Designing a nanobody against the pyocin activator protein PrtN

The site on PrtN, a pyocin activator protein from Moraxella, posed a problem of mixed chemistry. Its helices and loops set aromatic and aliphatic side chains among amides, charges and backbone groups, and a binder had to cover that surface while paying for the water it stripped from the polar atoms.

The target sequence, which may represent one domain of the protein, was: MQISTQDYLFLQFGRLVISLDDVCAVYFPQLKRTQITRKAGEQGFPFPCFRLVDSQKAPYFVHVSELAKAFDKARTTVNSDHAKLHA

The starting nanobody, a VHH of 117 residues, was: QVQLQESGGGLVQPGGSLRLSCAASGFPFSLLDLRWYRQAPGEEREFVAFIPAIAAFTNYADSVKGRFTISRDNGKNTLYLQMNSLKPEDTAVYFCVAVIRFGVYSWGQGTQVTVSS

Backbone model:
């Protein structure tokens, strides 16, 4: 039985709602903290980011289901593009 | 216990190319999130490139985009870094890094790359 992307990510982080800082520490390690905050505020990630309170100091979070959806979409796009180029 | 061994470093002229390899053992290779880091003398370690176990995307430091390509061969348990158009500022010890899960990393010993005329 194959493990789903969402189940894999839950095993990775141990949480359903994951801080954006933790997501980026694993998957976008090239981004500095200021770049992460700016990118989240510009809706620049391929998944929705949210704050639990209305504050410029509040951290961003990502639900594991949305993170998994974004990863699956990116994988599907790569596979389709590869097939088109070599068909 | 993940074991990582880098190879392929050396001396190269500016504009040249090198291909680094990292052999991994001690954990199912296809489940590893894999990275390259580098450290120049007197500098902190710097992220270079990332290829996750879920082969959905790759990420690069801005300084190497378009010049370096990370790849993996799960059949050979090997991570690669193809480095083209090398510059003197690319001179560093390059480390292979495995991320098993959040907060659990294993580092290789490193391989020296020197870009000098």
């Amino acid at each position: 039985m194959q493990i789903s992307t969402q189940d894999y990510l839950f095993l990775q982080f141990g949480r359903l709602v994951i801080s954006l800082d933790d997501v980026c520490a694993v998957y976008f390690p090239q981004l500095k903290r200021t770049q992460i905050t700016r990118k989240a505020g510009e809706q620049g990630f391929p998944f929705p980011c949210f704050r639990l309170v209305d504050s410029q100091k509040a951290p961003y979070f990502v639900h594991v289901s949305e993170l998994a959806k974004a990863f699956d979409k990116a994988r599907t796009t790569v596979n389709s593009d590869h097939a088109k180029l070599h068909a | 216990q993940v074991q990582l061994q880098e190879s392929g470093g050396g001396l190269v002229q500016p504009g040249g190319s090198l291909r680094l390899s990292c052999a991994a053992s001690g954990f199912p290779f296809s489940l590893l999130d894999l990275r390259w880091y580098r450290q120049a003398p007197g500098e902190e370690r710097e992220f270079v490139a990332f290829i996750p176990a879920i082969a959905a995307f790759t990420n690069y430091a801005d300084s190497v985009k378009g010049r370096f390509t990370i790849s993996r061969d799960n059949g050979k348990n090997t991570l690669y870094l193809q480095m083209n158009s090398l510059k003197p500022e690319d001179t560093a010890v390059y480390f292979c890094v495995a991320v098993i899960r959040f907060g659990v990393y294993s580092w290789g010993q490193g391989t020296q790359v020197t870009v000098s005329s």

Residues are numbered sequentially along each chain, not by an antibody scheme. All structures and binding outcomes here were predicted by computer, and none was measured.

1. With R to L at position 35, I to F at position 54 and F to R at position 102, one mutation in each CDR, the binder was predicted to grip the target worse than the starting design. Neither molecule could be placed reliably on the target, so no contacts explained the difference. The starting design was retained.

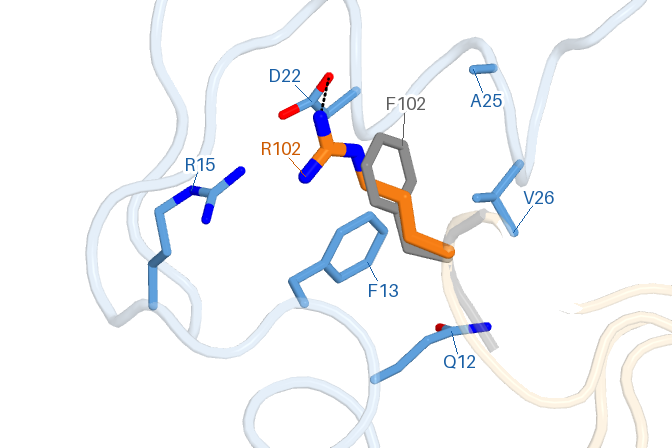
F to R at binder position 102, with the old side chain in gray, the new one in orange and target residues, including Q12, F13, D22 and V26, in blue. These views use one predicted model apiece and draw its polar contacts as dashes; only those that persist from model to model count as bonds in the text.

2. The mutation F to M at position 50 greatly improved predicted affinity. The binder now took up a well-defined position, with this CDR2 methionine lying against target Y27 and P29. A flexible thioether chain may have fitted where a rigid ring could not, although there was no trustworthy earlier structure to compare. This became the best design so far.

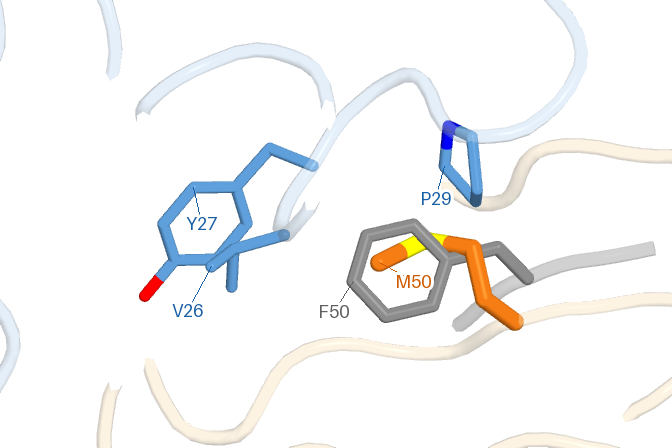
F to M at binder position 50, beside target V26, Y27 and P29.

3. When R to V at position 35 was introduced into the best design so far, predicted binding declined sharply. The CDR1 arginine had hydrogen bonded to the backbone of target A25 and V26 and rested against P29. Valine has neither the reach nor the side-chain donors for that job, which probably explained why no dependable binding mode remained.

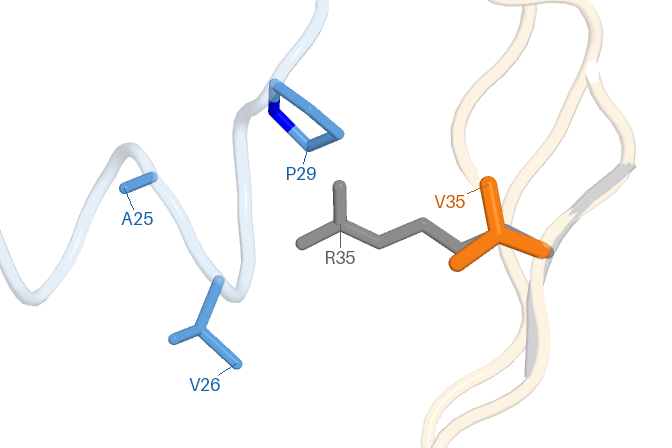
R to V at binder position 35, overlaid on the earlier design's pose, with target A25, V26 and P29.

4. Together, L to V at position 31, I to L at position 54 and N to L at position 59 made the modelled binder stick far less tightly. Binder L31 had contacted target Y8, I54 had lain against target T5 and Y8, and N59 had hydrogen bonded to target Q30 and the Y27 backbone. The variant had no reliable placement. Losing the amide was the largest chemical change, but its effect could not be separated from the others.

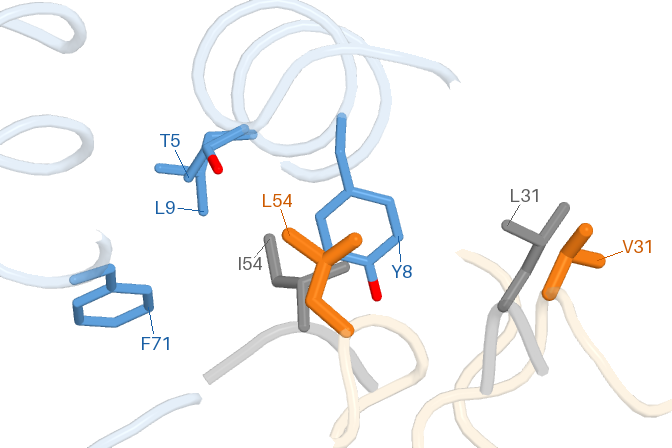
I to L at binder position 54 and L to V at position 31, with target T5, Y8, L9 and F71.

5. With Y to G at position 105, the binder was expected to grip the target worse. This CDR3 tyrosine had only grazed target A25, and glycine made no lasting contact. Elsewhere, binder L31 gained packing with target M1, while binder R35 lost its packing with target P29. The ring may have supported its neighbours, or glycine may have loosened the loop.

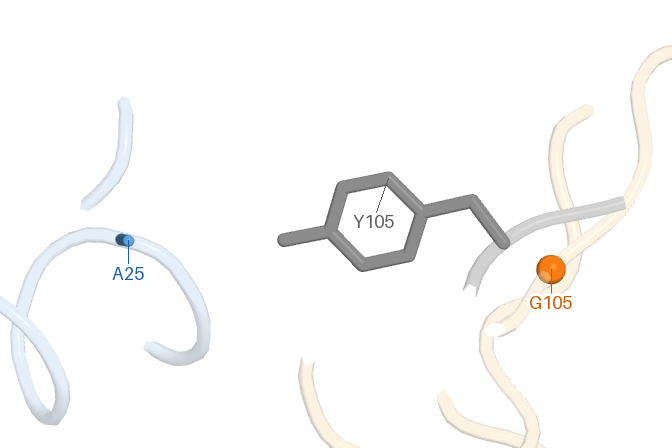
Y to G at binder position 105, near target A25.

6. Combining L to F at position 32, R to K at position 35 and F to H at position 57 greatly weakened predicted affinity, and the complex lost its defined arrangement. Binder L32 had only brushed target Y8, but R35 had held the target backbone and F57 had packed against target Y27 and F71. Lysine offers fewer hydrogen bonding options than arginine, and histidine is more polar than phenylalanine, though any of the three mutations could have contributed.

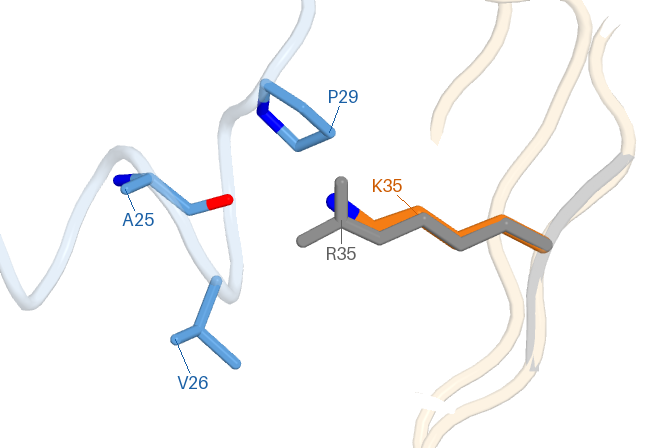
R to K at binder position 35, overlaid on the earlier design's pose, with target A25, V26 and P29.

7. When P to V at position 52, I to S at position 100 and R to M at position 101 were introduced, computed binding fell steeply. Binder P52 had sat against target Y27, while binder R101 and, marginally, I100 had touched target Q12. No credible placement survived. Altered CDR2 or CDR3 shape was a plausible cause, but no single mutation could be blamed.

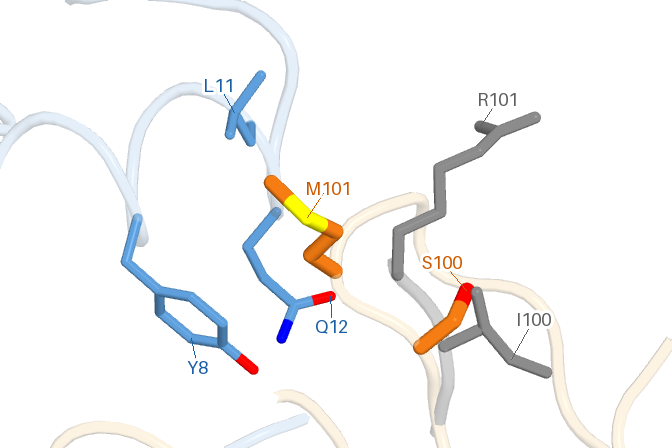
R to M at binder position 101 and I to S at position 100, overlaid on the earlier design's pose, with target Y8, L11 and Q12.

8. Put simply, L to G at position 31, I to L at position 54 and F to K at position 102 made the binder stick less tightly in the prediction. Glycine kept the backbone hydrogen bond to target Y8 but lost the packing, and leucine still met target T5 and Y8. Lysine formed a salt bridge with target D22 but gave up the contact with target F13 and the hydrogen bonds to Q12. Binder A56 also lost its packing against target R75. The new charge pair apparently did not repay these combined losses.

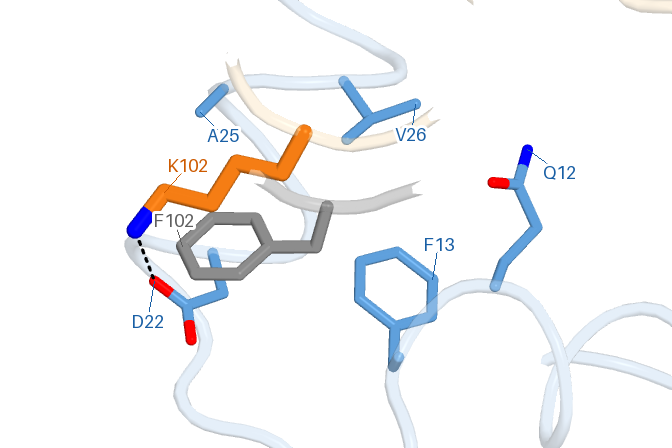
F to K at binder position 102, among target Q12, F13, D22, A25 and V26.

9. With F to L at position 57, the binder's predicted grip was worse. The ring had spanned target Y27 and F71, whereas leucine met F71 and A74 and let go of Y27. Binder A56 again lost its packing against target R75. A broad, flat side chain seemed better suited to bridging the two target aromatics.

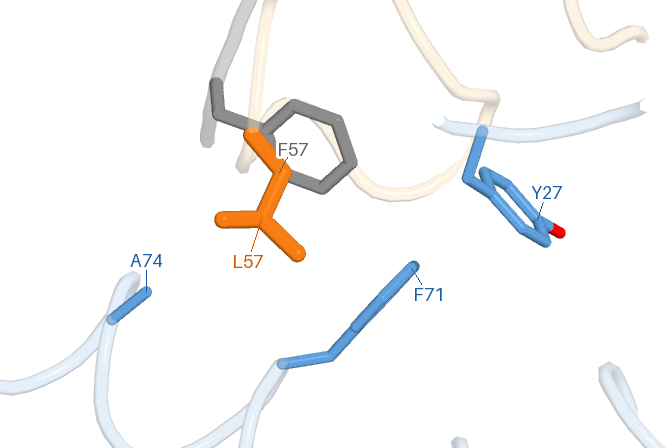
F to L at binder position 57, with target Y27, F71 and A74.

10. The mutation A to I at position 55 weakened predicted affinity. Both side chains rested on target F71, so the added carbons found no new partner, and the packing between binder A56 and target R75 disappeared. The branched residue may have nudged this stretch of CDR2 away from the helix.

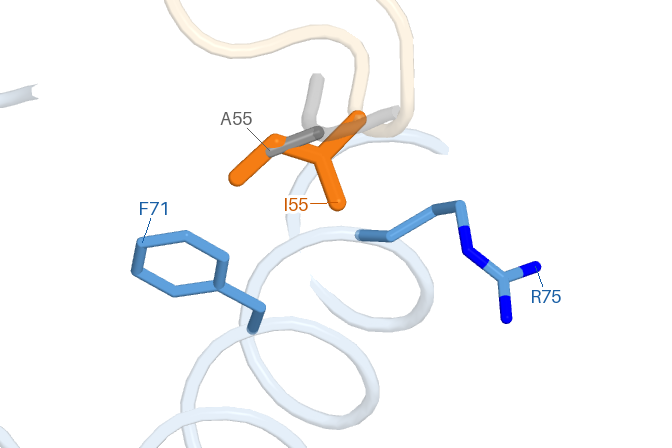
A to I at binder position 55, beside target F71 and R75.

11. When L to M at position 31 was introduced, predicted binding held about steady. Methionine reproduced both the backbone hydrogen bond to target Y8 and the packing against it, as one might expect from a hydrophobic residue of similar size. The best design so far kept its leucine.

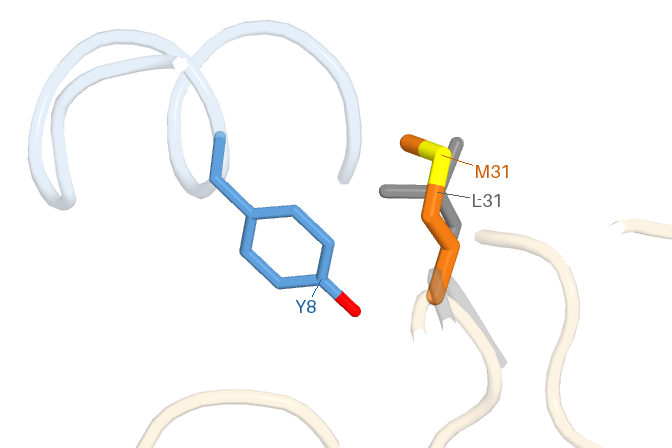
L to M at binder position 31, next to target Y8.

12. Changing D to T at position 33 made the modelled binder stick more tightly. The CDR1 aspartate had hydrogen bonded to target Y8, Q12 and Y27, while threonine only skimmed Y8, V26 and Y27. Target Q12 gained a hydrogen bond from the backbone of binder I100 and lost one from binder F102, and binder A56 stopped packing against target R75. These contacts alone did not explain the gain; perhaps burying a carboxylate had cost more than its bonds returned. T33 was carried forward with M50.

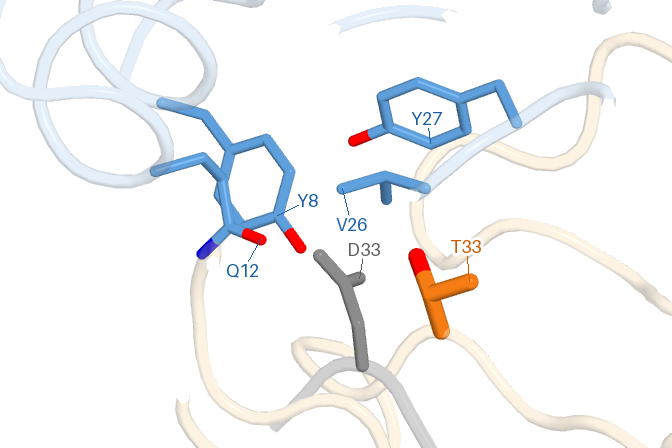
D to T at binder position 33, with target Y8, Q12, V26 and Y27.

13. With F to R at position 102, now on its own, the binder was predicted to grip far worse. Arginine kept the main-chain hydrogen bond with target Q12 and the packing against F13 and D22, and added a salt bridge to D22, but lost target V26. Binder I54 also picked up target L9. The patch around position 102 seemed to value a nonpolar ring above a partner for its acid.

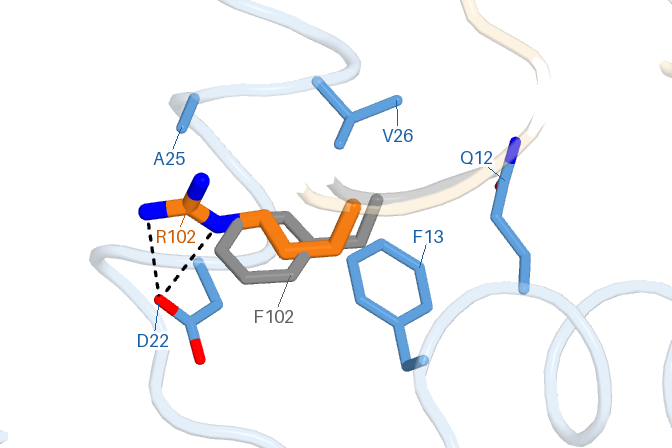
F to R at binder position 102, among target Q12, F13, D22, A25 and V26.

14. The set of A to V at position 56, N to L at position 59 and F to K at position 102 greatly weakened computed affinity and left no reliable complex. Binder A56 had lightly touched target A74, R75 and V78, binder N59 had bonded to target Y27 and Q30, and binder F102 had covered target F13, D22 and V26. Disturbing a polar and a nonpolar anchor at once was probably too much, though their shares were unknown.

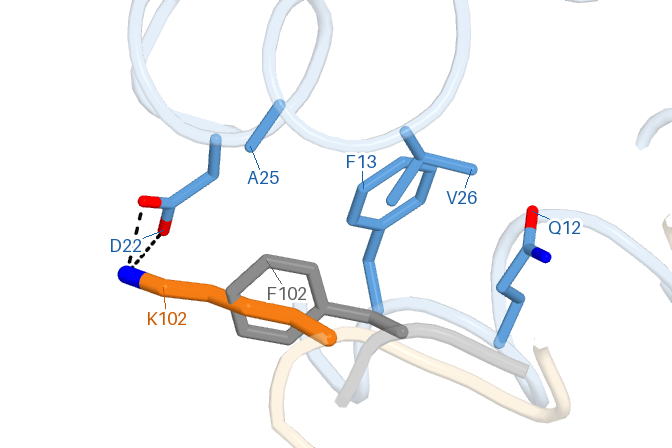
F to K at binder position 102, with target Q12, F13, D22, A25 and V26.

15. When L to Y at position 31, I to Y at position 54 and V to I at position 99 were introduced, predicted binding improved. Binder Y54 kept target T5 and Y8, gave up F71, and reached I3, packing against it and hydrogen bonding to its backbone; the tyrosine's own backbone bonded to target R75. Binder Y31 kept the backbone bond to target Y8 but lost leucine's packing with M1 and Y8, and position 99 still only grazed target V26. The new contacts pointed to Y54, but it was never tested alone. All three mutations were carried forward.

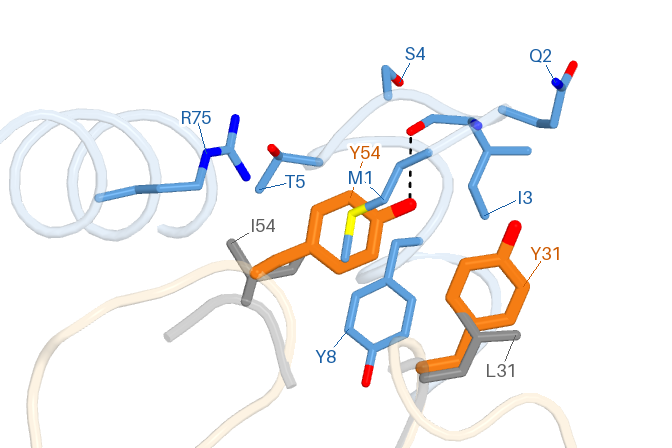
I to Y at binder position 54 and L to Y at position 31, with target residues including M1, I3, T5, Y8 and R75.

16. Put simply, R to E at position 35 was predicted to make the binder stick much less tightly. The hydrogen bonds to the backbone of target A25 and V26 vanished, leaving only glancing contact with V26 and P29. The binder shifted, and its I100 lost the bond to target Q12. The likely reason was that backbone carbonyls need a donor, which a carboxylate cannot supply.

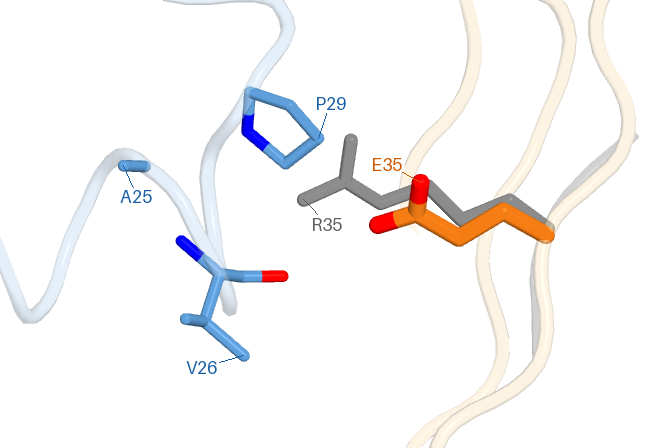
R to E at binder position 35, beside target A25, V26 and P29.

17. With T to W at position 33, A to P at position 55 and N to Y at position 59, the computed grip was far worse, and the binder could no longer be placed with confidence. Binder T33 had skimmed target Y8, V26 and Y27, binder A55 had met target F71, and binder N59 had bonded to target Y27 and Q30. Two large rings may have crowded the interface, or proline may have distorted CDR2; the trial could not distinguish these.

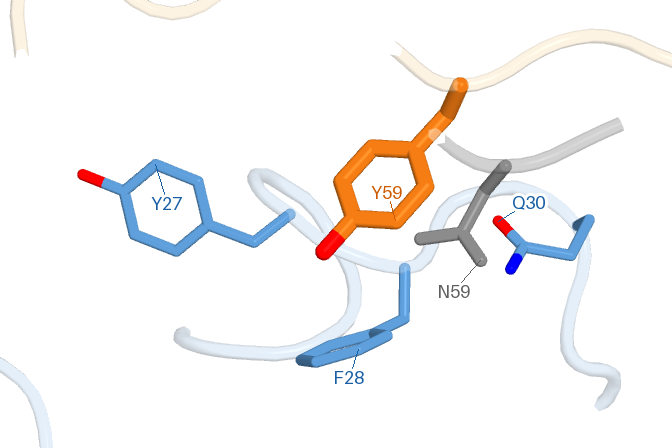
N to Y at binder position 59, with target Y27, F28 and Q30.

18. The mutation Y to S at position 31 weakened predicted affinity. Serine preserved the backbone hydrogen bond to target Y8, but binder Y54 lost its bond to target I3 and its packing against I3 and T5. This suggested that the larger side chain at position 31 had helped hold Y54 in place, and the tyrosine stayed.

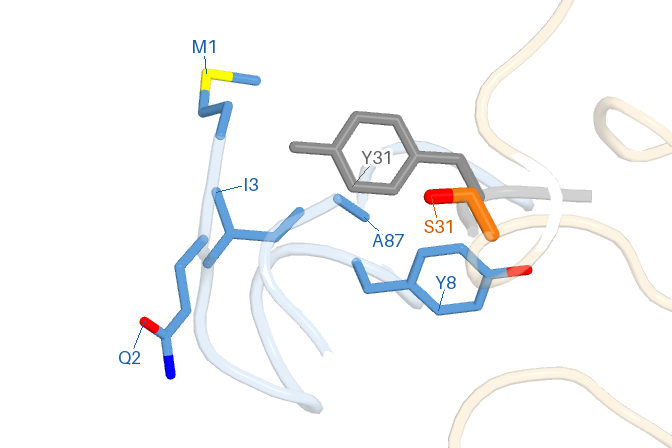
Y to S at binder position 31, with target residues including M1, Q2, I3 and Y8.

The best design overall carried Y31, T33, M50, Y54 and I99. It had a confidently modelled interface and was predicted to bind far better than the start.

Its sequence was: QVQLQESGGGLVQPGGSLRLSCAASGFPFSYLTLRWYRQAPGEEREFVAMIPAYAAFTNYADSVKGRFTISRDNGKNTLYLQMNSLKPEDTAVYFCVAIIRFGVYSWGQGTQVTVSS

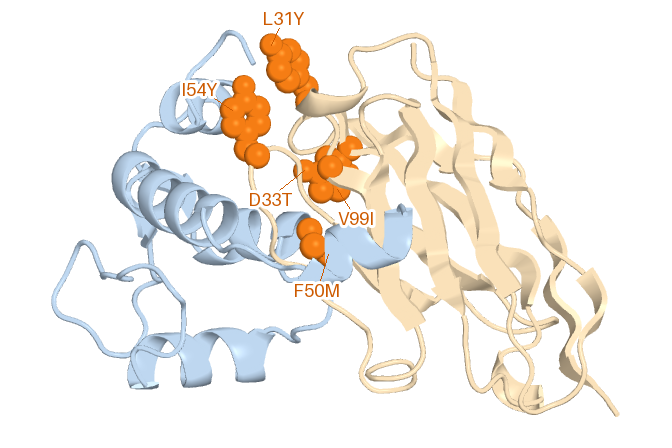
The whole final complex, with the target in pale blue, the binder in pale orange and the side chains that differ from the start as orange spheres.

The predictions favored a binder that surrounded target Y27, P29 and F71 with well-fitted nonpolar side chains: a flexible methionine at position 50, an aromatic ring at 57 and a small residue at 55, supported by binder P52 and framework F47. In CDR3, they favored phenylalanine at position 102 over target F13 and V26, with the binder backbone at 100 and 102 bonding to target Q12. Near the target's N terminus, tyrosines at binder positions 31 and 54 appeared to work as a pair.

Polar side chains looked most useful where they met the target backbone. Arginine at binder position 35 was the clearest case, and asparagine at 59 probably served similarly, although it was only ever changed alongside other residues. At position 33, a small neutral threonine was preferred to an aspartate that made more hydrogen bonds. The predictions argued against a short or acidic residue at 35, extra bulk at 55, leucine at 57, trimming the tyrosines at 31 or 105 to very small residues, and trading the ring at 102 for a positive charge, even one that paired with target D22.